The target was a DUF3876 domain-containing protein from Hymenobacter.

Target sequence: MKSKLNQLLTAVAVLTMVLFTSCSSNSGTAQFLGEWQSVDSPERPHMTIQERGDNLTLLEGKKEYPLTYDKDNHKLTVNTGFGAMDIIYLDEKNHLLVSGEGEYTQVAK

Starting nanobody, numbered sequentially along the chain: QVQLQESGGGLVQPGGSLRLSCAASGRTSGIYYMSWFRQAPGKEREFVAVARRRGGSTFYADSVQGRFTVSRDDAKNTVYLQMNSLKPEDTAVYYCAIIVQESPNRWKLYWGQGTQVTVSA

Here is the predicted structure of the unmutated complex.
Amino acid sequence: MKSKLNQLLTAVAVLTMVLFTSCSSNSGTAQFLGEWQSVDSPERPHMTIQERGDNLTLLEGKKEYPLTYDKDNHKLTVNTGFGAMDIIYLDEKNHLLVSGEGEYTQVAK
Amino acid sequence: QVQLQESGGGLVQPGGSLRLSCAASGRTSGIYYMSWFRQAPGKEREFVAVARRRGGSTFYADSVQGRFTVSRDDAKNTVYLQMNSLKPEDTAVYYCAIIVQESPNRWKLYWGQGTQVTVSA
Repeated sequence: MKSKLNQLLTAVAVLTMVLFTSCSSNSGTAQFLGEWQSVDSPERPHMTIQERGDNLTLLEGKKEYPLTYDKDNHKLTVNTGFGAMDIIYLDEKNHLLVSGEGEYTQVAK
Repeated sequence: QVQLQESGGGLVQPGGSLRLSCAASGRTSGIYYMSWFRQAPGKEREFVAVARRRGGSTFYADSVQGRFTVSRDDAKNTVYLQMNSLKPEDTAVYYCAIIVQESPNRWKLYWGQGTQVTVSA
């Protein structure tokens, strides 16, 4: 689990000792990360989900909201003052679904 | 798989009411959200309302808040949209959309075929 701190140091890596993939505590939320654009309304501000310390936050326009991860249902929840909204990953499409707003596709690089 | 059947659309005068229904059939265990979207001619599809399975919580687009009510009958796997005080701006094809959680990490989205609502004098 030591990162490839200085990958420059060794090609070997490769090598190596990634024999057991295990024990990653971040496997539940990685697919939410990134910048997302509304499918139906591409002119809306992009939604960015990012790590902020040990937590995830949603950035949209000038507003930033803390996100709560619901591990049992594999979803994020955000409260914007209009009640809780859920963010769900649709793996067949590689889309997010935001309850109340629709589908978002990931912005390529 | 899940099949959706909408009904209840039609022509109505401004100020009138309609009630839409969307019945889900097939493999319906795991239905989580039942929601409504709409698309007017020449416009992008927009969210209307959602009814969540847990807690029975609902959420509405601002444009319909106070005029529309979403509800569901879980025994019949049916979601309803009661539309009151209809305006010409509500003219659209209304789509049922259902989110199913097939496993803790796997969600699927299903769309209905749509039902036309026309509000005109």

All structures and effects on binding described here were computational predictions, not measurements.

## Variant 1

Grafting p.Trp107Phe onto the starting nanobody was predicted to loosen its grip greatly. In CDR3, Trp107 had hydrogen-bonded to the backbone of target Asn73 and rested against Asn73 and Ile88. The variant could not be placed reliably, possibly because phenylalanine lacks a side-chain hydrogen-bond donor.

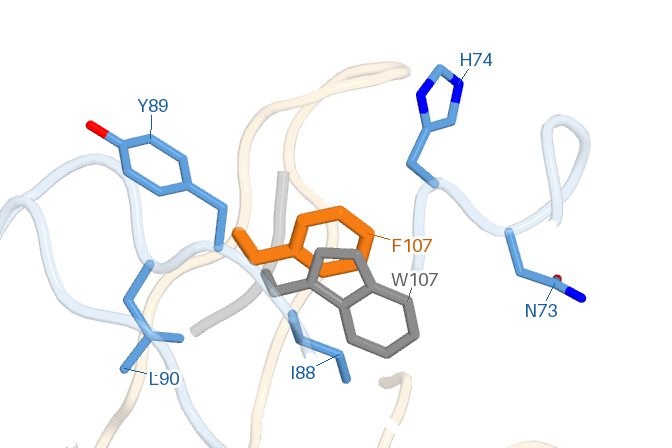
The p.Trp107Phe site, with the old side chain gray, the new one orange and target residues, including Asn73 and Ile88, blue. Dashes in these pictures mark polar contacts in a single prediction; a bond that most other predictions lack is treated as absent in the text.

## Variant 2

The p.Tyr32Arg variant was expected to bind on par with the parent and was not kept. In CDR1, a hydrogen bond to target Lys75 gave way to a close pairing of positive charges. Binder Tyr33 gained a hydrogen bond to Lys75, perhaps compensating.

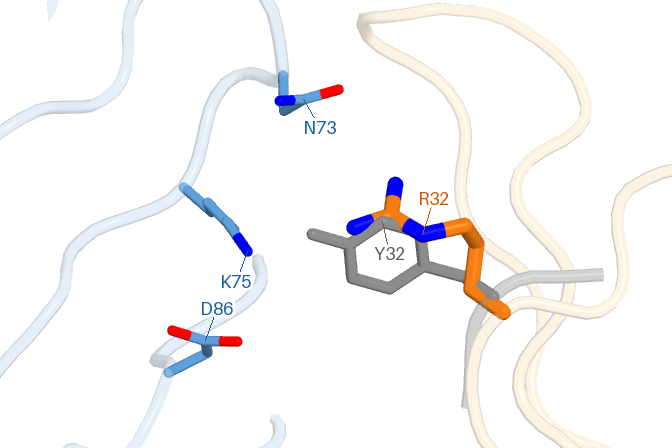
Substitution p.Tyr32Arg beside target Asn73, Lys75 and Asp86.

## Variant 3

Introduced into CDR3, p.Pro104Arg roughly conserved predicted affinity and was not retained. Proline had only grazed target Asp72, Asn73 and His74, and arginine added just a glancing contact with Lys71. Binder Tyr32 lost its hydrogen bond to target Lys75.

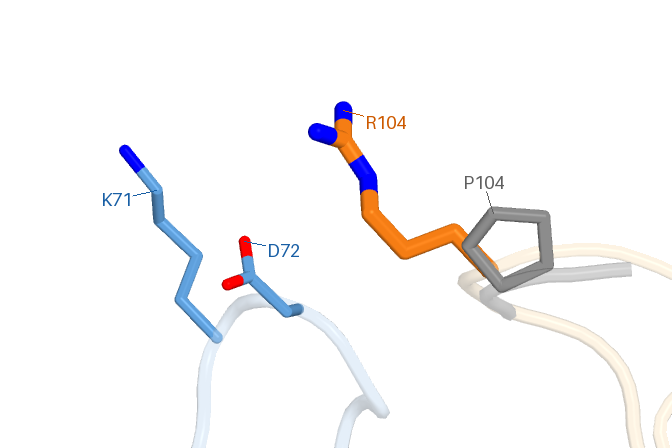
Substitution p.Pro104Arg near target Lys71 and Asp72.

## Variant 4

Together, p.Tyr33Val, p.Arg52Lys and p.Leu109Ile yielded a binder modelled to grip far less firmly than the parent. Binder Tyr33 had hydrogen-bonded to target Asp86 and contacted Ile88 and Ser99. Arg52 in CDR2 had formed a salt bridge with target Asp86 and a hydrogen bond to the Ala84 backbone, while Leu109 in CDR3 lay against target Leu90 and Glu103. No dependable complex emerged, and no single substitution could be blamed.

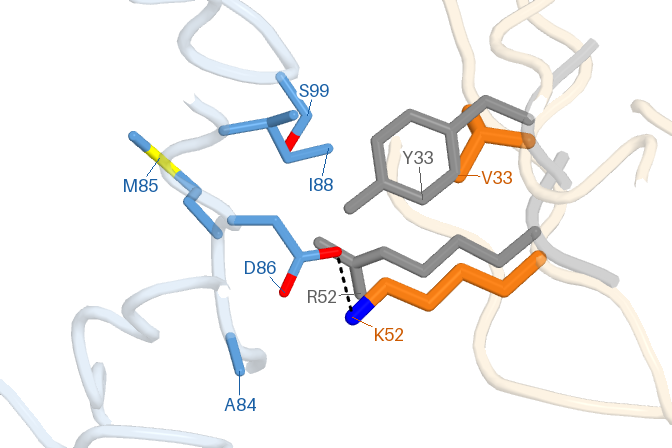
Substitutions p.Arg52Lys and p.Tyr33Val with target Ala84, Asp86, Ile88 and Ser99.

## Variant 5

Placing p.Pro104Leu on the parent loosened its predicted grip and left the binding orientation uncertain. The proline's faint contacts with target Asp72, Asn73 and His74 did not explain the loss, particularly as arginine had been tolerated.

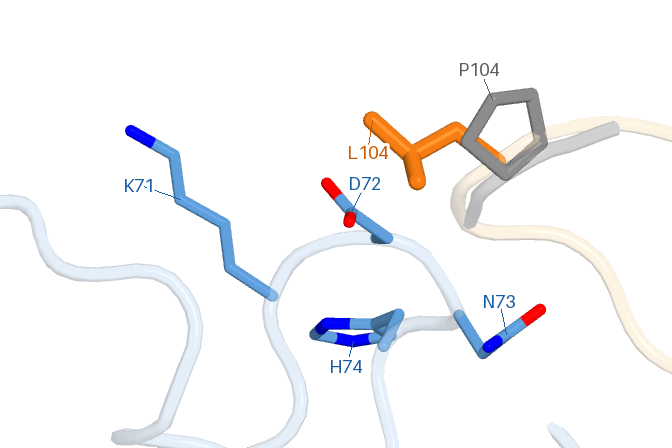
Substitution p.Pro104Leu near target Lys71 through His74.

## Variant 6

The p.Lys108Glu variant was expected to bind much more weakly than the parent. Lys108 in CDR3 had formed a salt bridge with target Glu92. Reversing the charge probably turned attraction into repulsion, although no reliable structure was obtained.

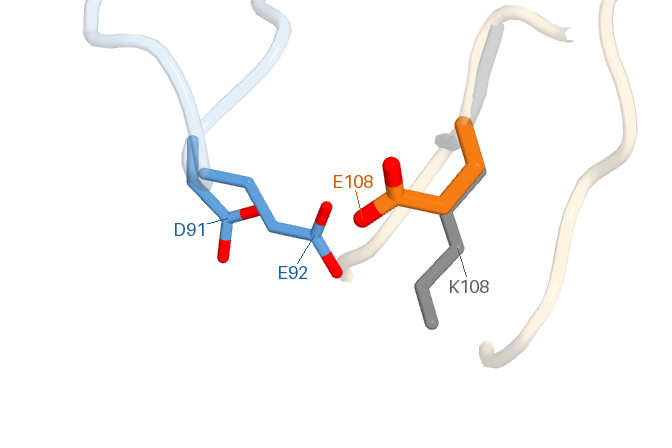
Substitution p.Lys108Glu overlaid on the parent's pose, with target Asp91 and Glu92.

## Variant 7

Introduced into CDR1, p.Tyr32Trp left computed affinity about the same and was not adopted. The larger ring leaned on target Asn73 and Lys75, apparently an even trade for the lost hydrogen bond to Lys75.

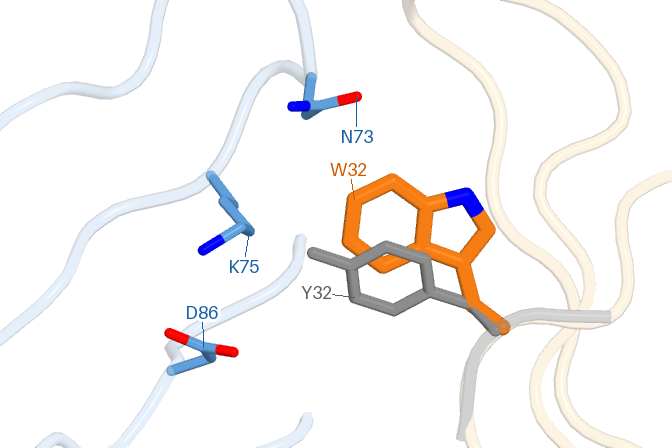
Substitution p.Tyr32Trp beside target Asn73, Lys75 and Asp86.

## Variant 8

Substitution p.Phe59Arg yielded a binder predicted to grip about as firmly as the parent, which was retained. This CDR2 position switched its packing from target Gly100 to Met85, suggesting that a ring was dispensable here. Binder Tyr32 lost its hydrogen bond to target Lys75.

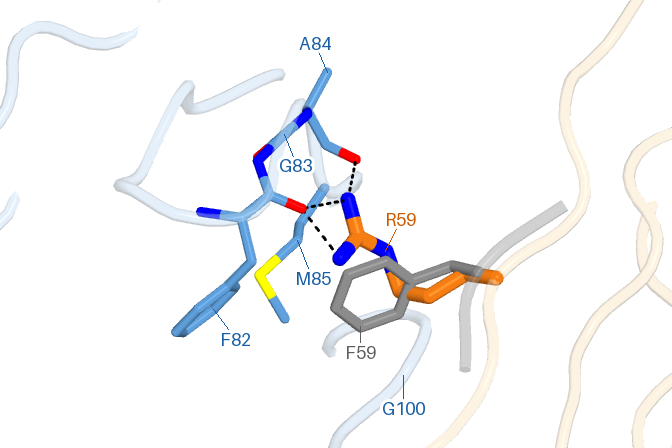
Substitution p.Phe59Arg with target Phe82, Met85 and Gly100.

## Variant 9

Grafting p.Leu109Gly onto the parent sharply loosened its modelled grip. Binder Leu109 had packed against target Leu90 and Glu103, and the variant had no well-defined placement. Glycine presumably removed that nonpolar surface and may also have made CDR3 more flexible.

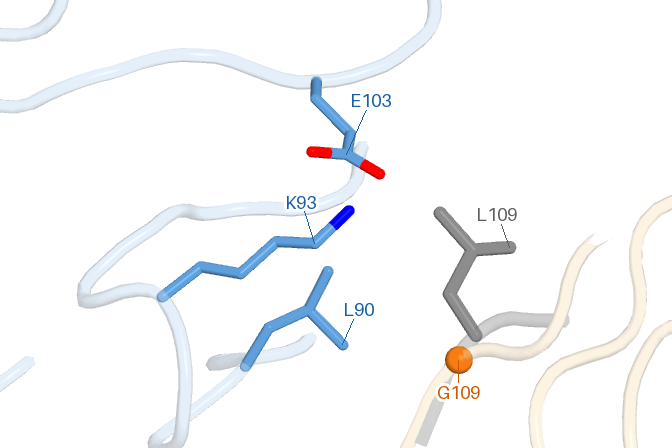
Substitution p.Leu109Gly facing target Leu90, Lys93 and Glu103.

## Variant 10

The p.Asn105Arg variant was predicted to bind more strongly and became the parent. Like asparagine, this CDR3 arginine rested on target His74. Elsewhere, binder Arg45 gained packing against target Asp40 and binder Gln101 a hydrogen bond to target Asn73, while binder Tyr32 lost its bond to target Lys75. The benefit may therefore have been partly indirect.

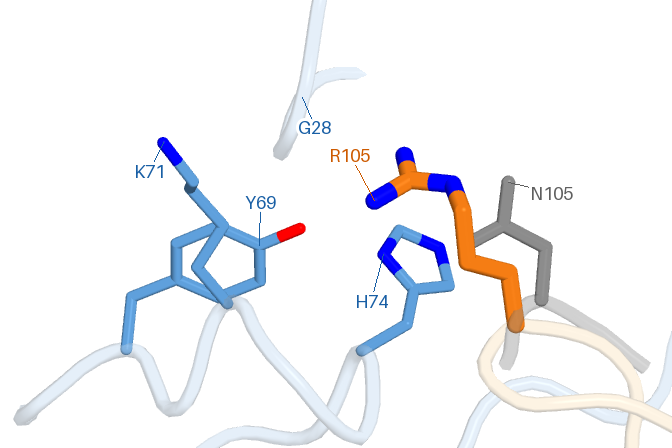
Substitution p.Asn105Arg among target Gly28, Tyr69, Lys71 and His74.

## Variant 11

Introduced into CDR3, p.Ile99Leu improved predicted affinity and was carried forward. Both isomers contacted target Leu97, but binder Leu109 now reached it too, while binder Tyr33 lost its packing against target Ile88. Leucine's different branching plausibly let the nonpolar side chains fit together better.

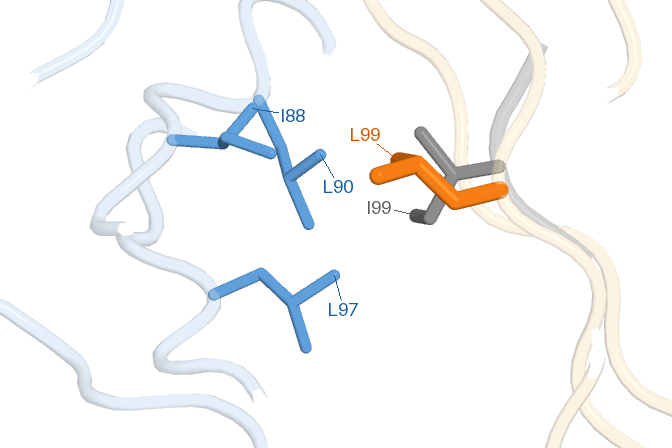
Substitution p.Ile99Leu facing target Ile88, Leu90 and Leu97.

## Variant 12

Substitution p.Lys108Arg yielded a binder computed to grip about as firmly as the parent and was not kept. Arginine preserved the packing and salt bridge with target Glu92, suggesting that either positive side chain served.

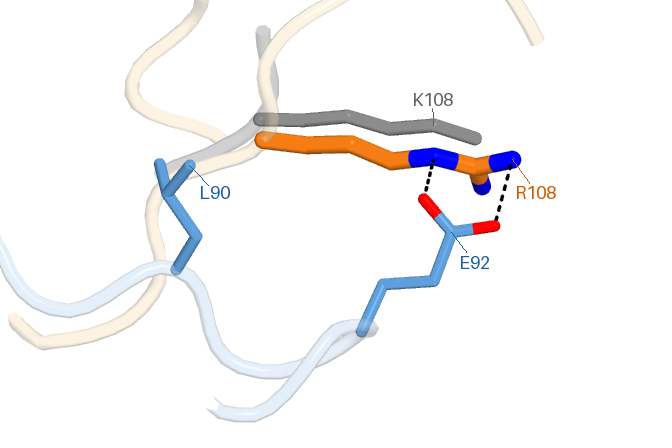
Substitution p.Lys108Arg beside target Leu90 and Glu92.

## Variant 13

Adding p.Pro104Ser to the parent greatly loosened its predicted grip. Marginal contacts with target Asp72, Asn73 and His74 dwindled to His74 alone, too small a change to explain the result. Proline may have helped shape CDR3, although the earlier tolerance of arginine argued against a strict requirement.

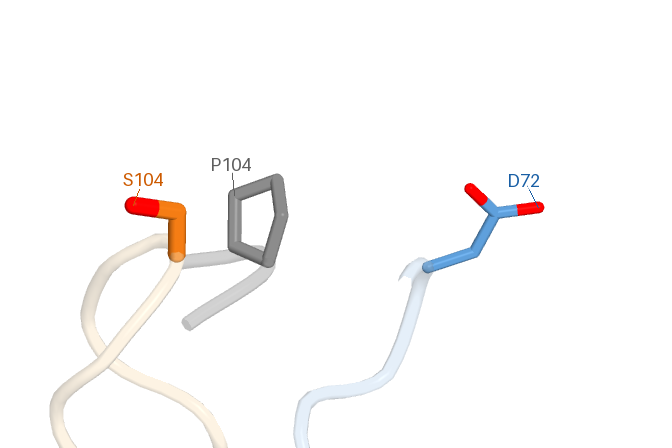
Substitution p.Pro104Ser near target Asp72.

## Variant 14

The variant combining p.Leu99Lys and p.Pro104Arg was expected to bind far more weakly than the parent. Binder Leu99 had sat against target Leu97, whereas binder Pro104 only brushed the target. No trustworthy complex was obtained. A charge facing a hydrophobic patch was the likelier cause, since p.Pro104Arg alone had been neutral in an earlier parent.

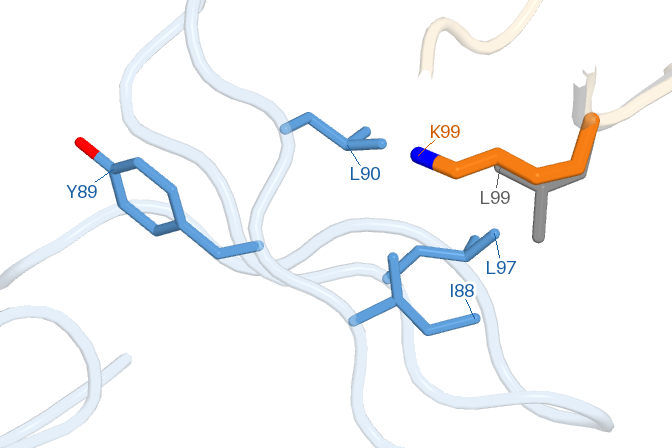
Substitution p.Leu99Lys overlaid on the parent's pose, with target Ile88, Leu90 and Leu97.

## Variant 15

Introduced together, p.Pro104Ala, p.Arg105Ser and p.Arg106Tyr severely compromised predicted affinity. Binder Ala104 kept proline's light contacts, and Ser105 still touched target His74 but lacked the hydrogen bond that arginine made to it in this parent. Binder Tyr106 packed against target Asp91, which arginine had only skimmed, and hydrogen-bonded to Glu92. The nanobody also shifted on the target. Losing two positive charges near acidic residues may have contributed, but the effects were not separated.

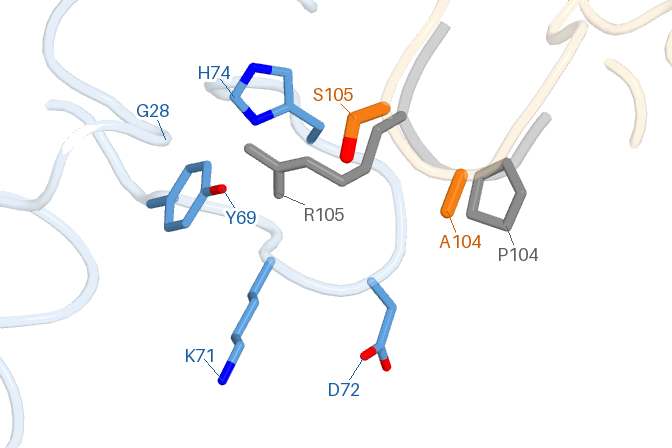
Substitutions p.Arg105Ser and p.Pro104Ala with target Gly28, Asp72 and His74.

## Variant 16

Combining p.Gln101Arg and p.Trp107Tyr yielded a binder modelled to grip more firmly, which became the parent. Arg101 in CDR3 kept glutamine's hydrogen bond to target Asn73, packed against that residue and added a bond to the Asp72 backbone. Binder Tyr107 retained the bond to the target's Asn73 backbone and the Ile88 contact, but gave up packing against Asn73 and Lys75. Unlike phenylalanine, tyrosine carries a hydrogen-bond donor, which may explain its acceptance.

Binder Tyr33 gained a hydrogen bond to target Lys75 and regained Ile88, while binder Arg105 lost its bond to target His74. Neither substitution could be credited alone.

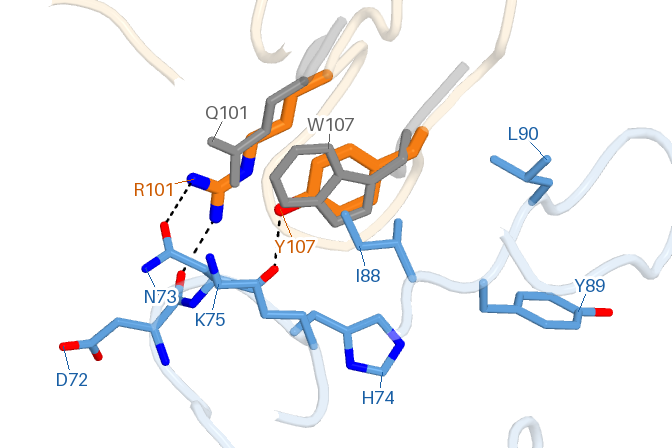
Substitutions p.Trp107Tyr and p.Gln101Arg with target Asp72, Asn73, Lys75 and Ile88.

## Variant 17

Grafting p.Tyr33Phe, p.Glu102Arg and p.Lys108Arg onto the parent improved its predicted grip, and all three were kept. Binder Phe33 lost the hydrogen bonds to target Lys75 and Asp86 but still covered Asp86, Ile88 and Ser99. Binder Arg108 formed salt bridges with both target Asp91 and Glu92, and framework Phe37 gained contact with target Glu101. Binder position 102 made no persistent contact before or after, although its charge reversal might have suited the acidic site. Because p.Lys108Arg alone had earlier been neutral, the source of the gain remained unresolved.

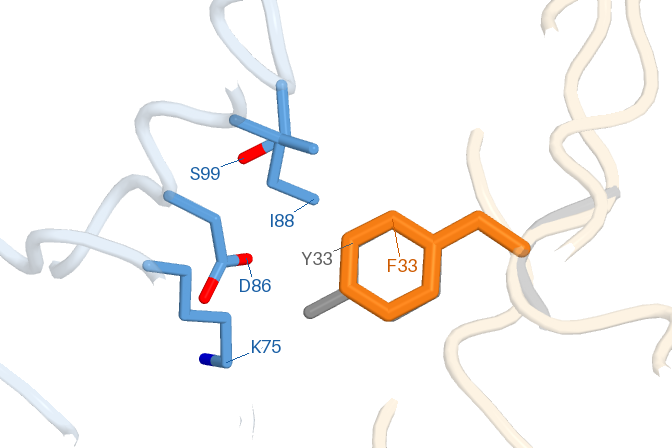
Substitution p.Tyr33Phe with target Lys75, Asp86, Ile88 and Ser99.

## Variant 18

The variant carrying p.Arg101Ser and p.Tyr107Gly was expected to bind much more weakly than the parent. Between them, the replaced residues had hydrogen-bonded to target Asp72 and Asn73 and contacted Ile88. The variant could not be positioned with confidence, presumably because the small replacements could not reach these partners.

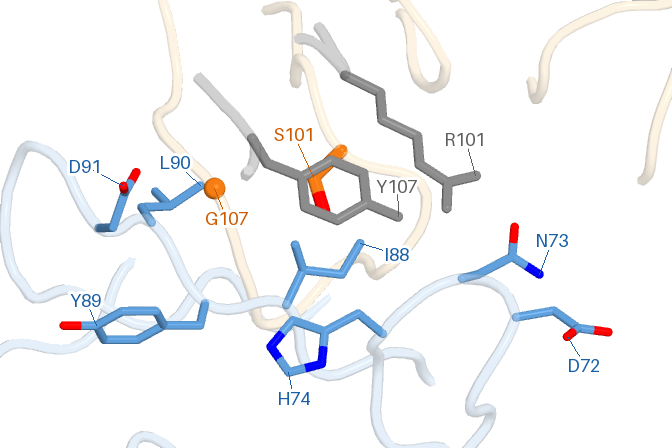
Substitutions p.Tyr107Gly and p.Arg101Ser overlaid on the parent's pose, with target Asp72, Asn73 and Ile88.

## Final design and target preferences

Variant 17 was the best design overall, with a confidently modelled interface and far better predicted binding than the start. It carried p.Tyr33Phe, p.Ile99Leu, p.Gln101Arg, p.Glu102Arg, p.Asn105Arg, p.Trp107Tyr and p.Lys108Arg.

Final sequence: QVQLQESGGGLVQPGGSLRLSCAASGRTSGIYFMSWFRQAPGKEREFVAVARRRGGSTFYADSVQGRFTVSRDDAKNTVYLQMNSLKPEDTAVYYCAILVRRSPRRYRLYWGQGTQVTVSA

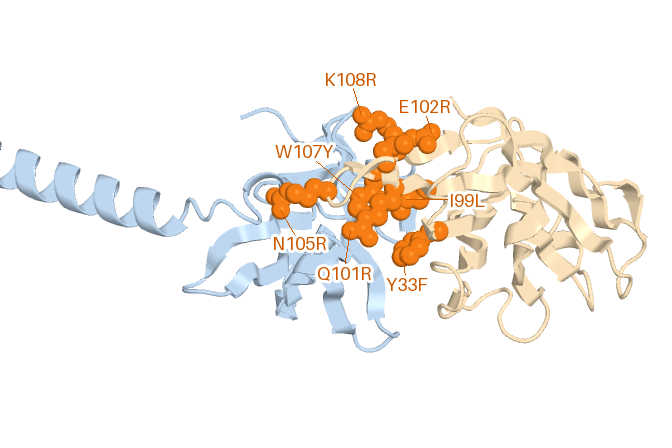
The final complex, with the target pale blue, the binder pale orange and side chains differing from the start as orange spheres.

The predictions favored a CDR3 that covered the target's hydrophobic Ile88, Leu90 and Leu97 with leucines at binder positions 99 and 109, and offered the target's Asn73 backbone a hydrogen-bonding aromatic residue at 107. Around this core they favored positive binder side chains: Arg101 at target Asp72 and Asn73, Arg105 at Gly28 and His74, Arg106 at Asp91, and arginine or lysine at 108 facing Glu92. Outside CDR3, the best design kept a ring at 33 and arginine at 52 against target Asp86, though neither position was varied alone. Binder positions 32 and 59 tolerated the replacements tried.

The predictions disfavored an acid at binder position 108, glycine at 109, phenylalanine at 107, and serine or leucine in place of Pro104. On the less direct evidence of combined substitutions, they also disfavored lysine at 99 and very small residues at 101, 105 and 107.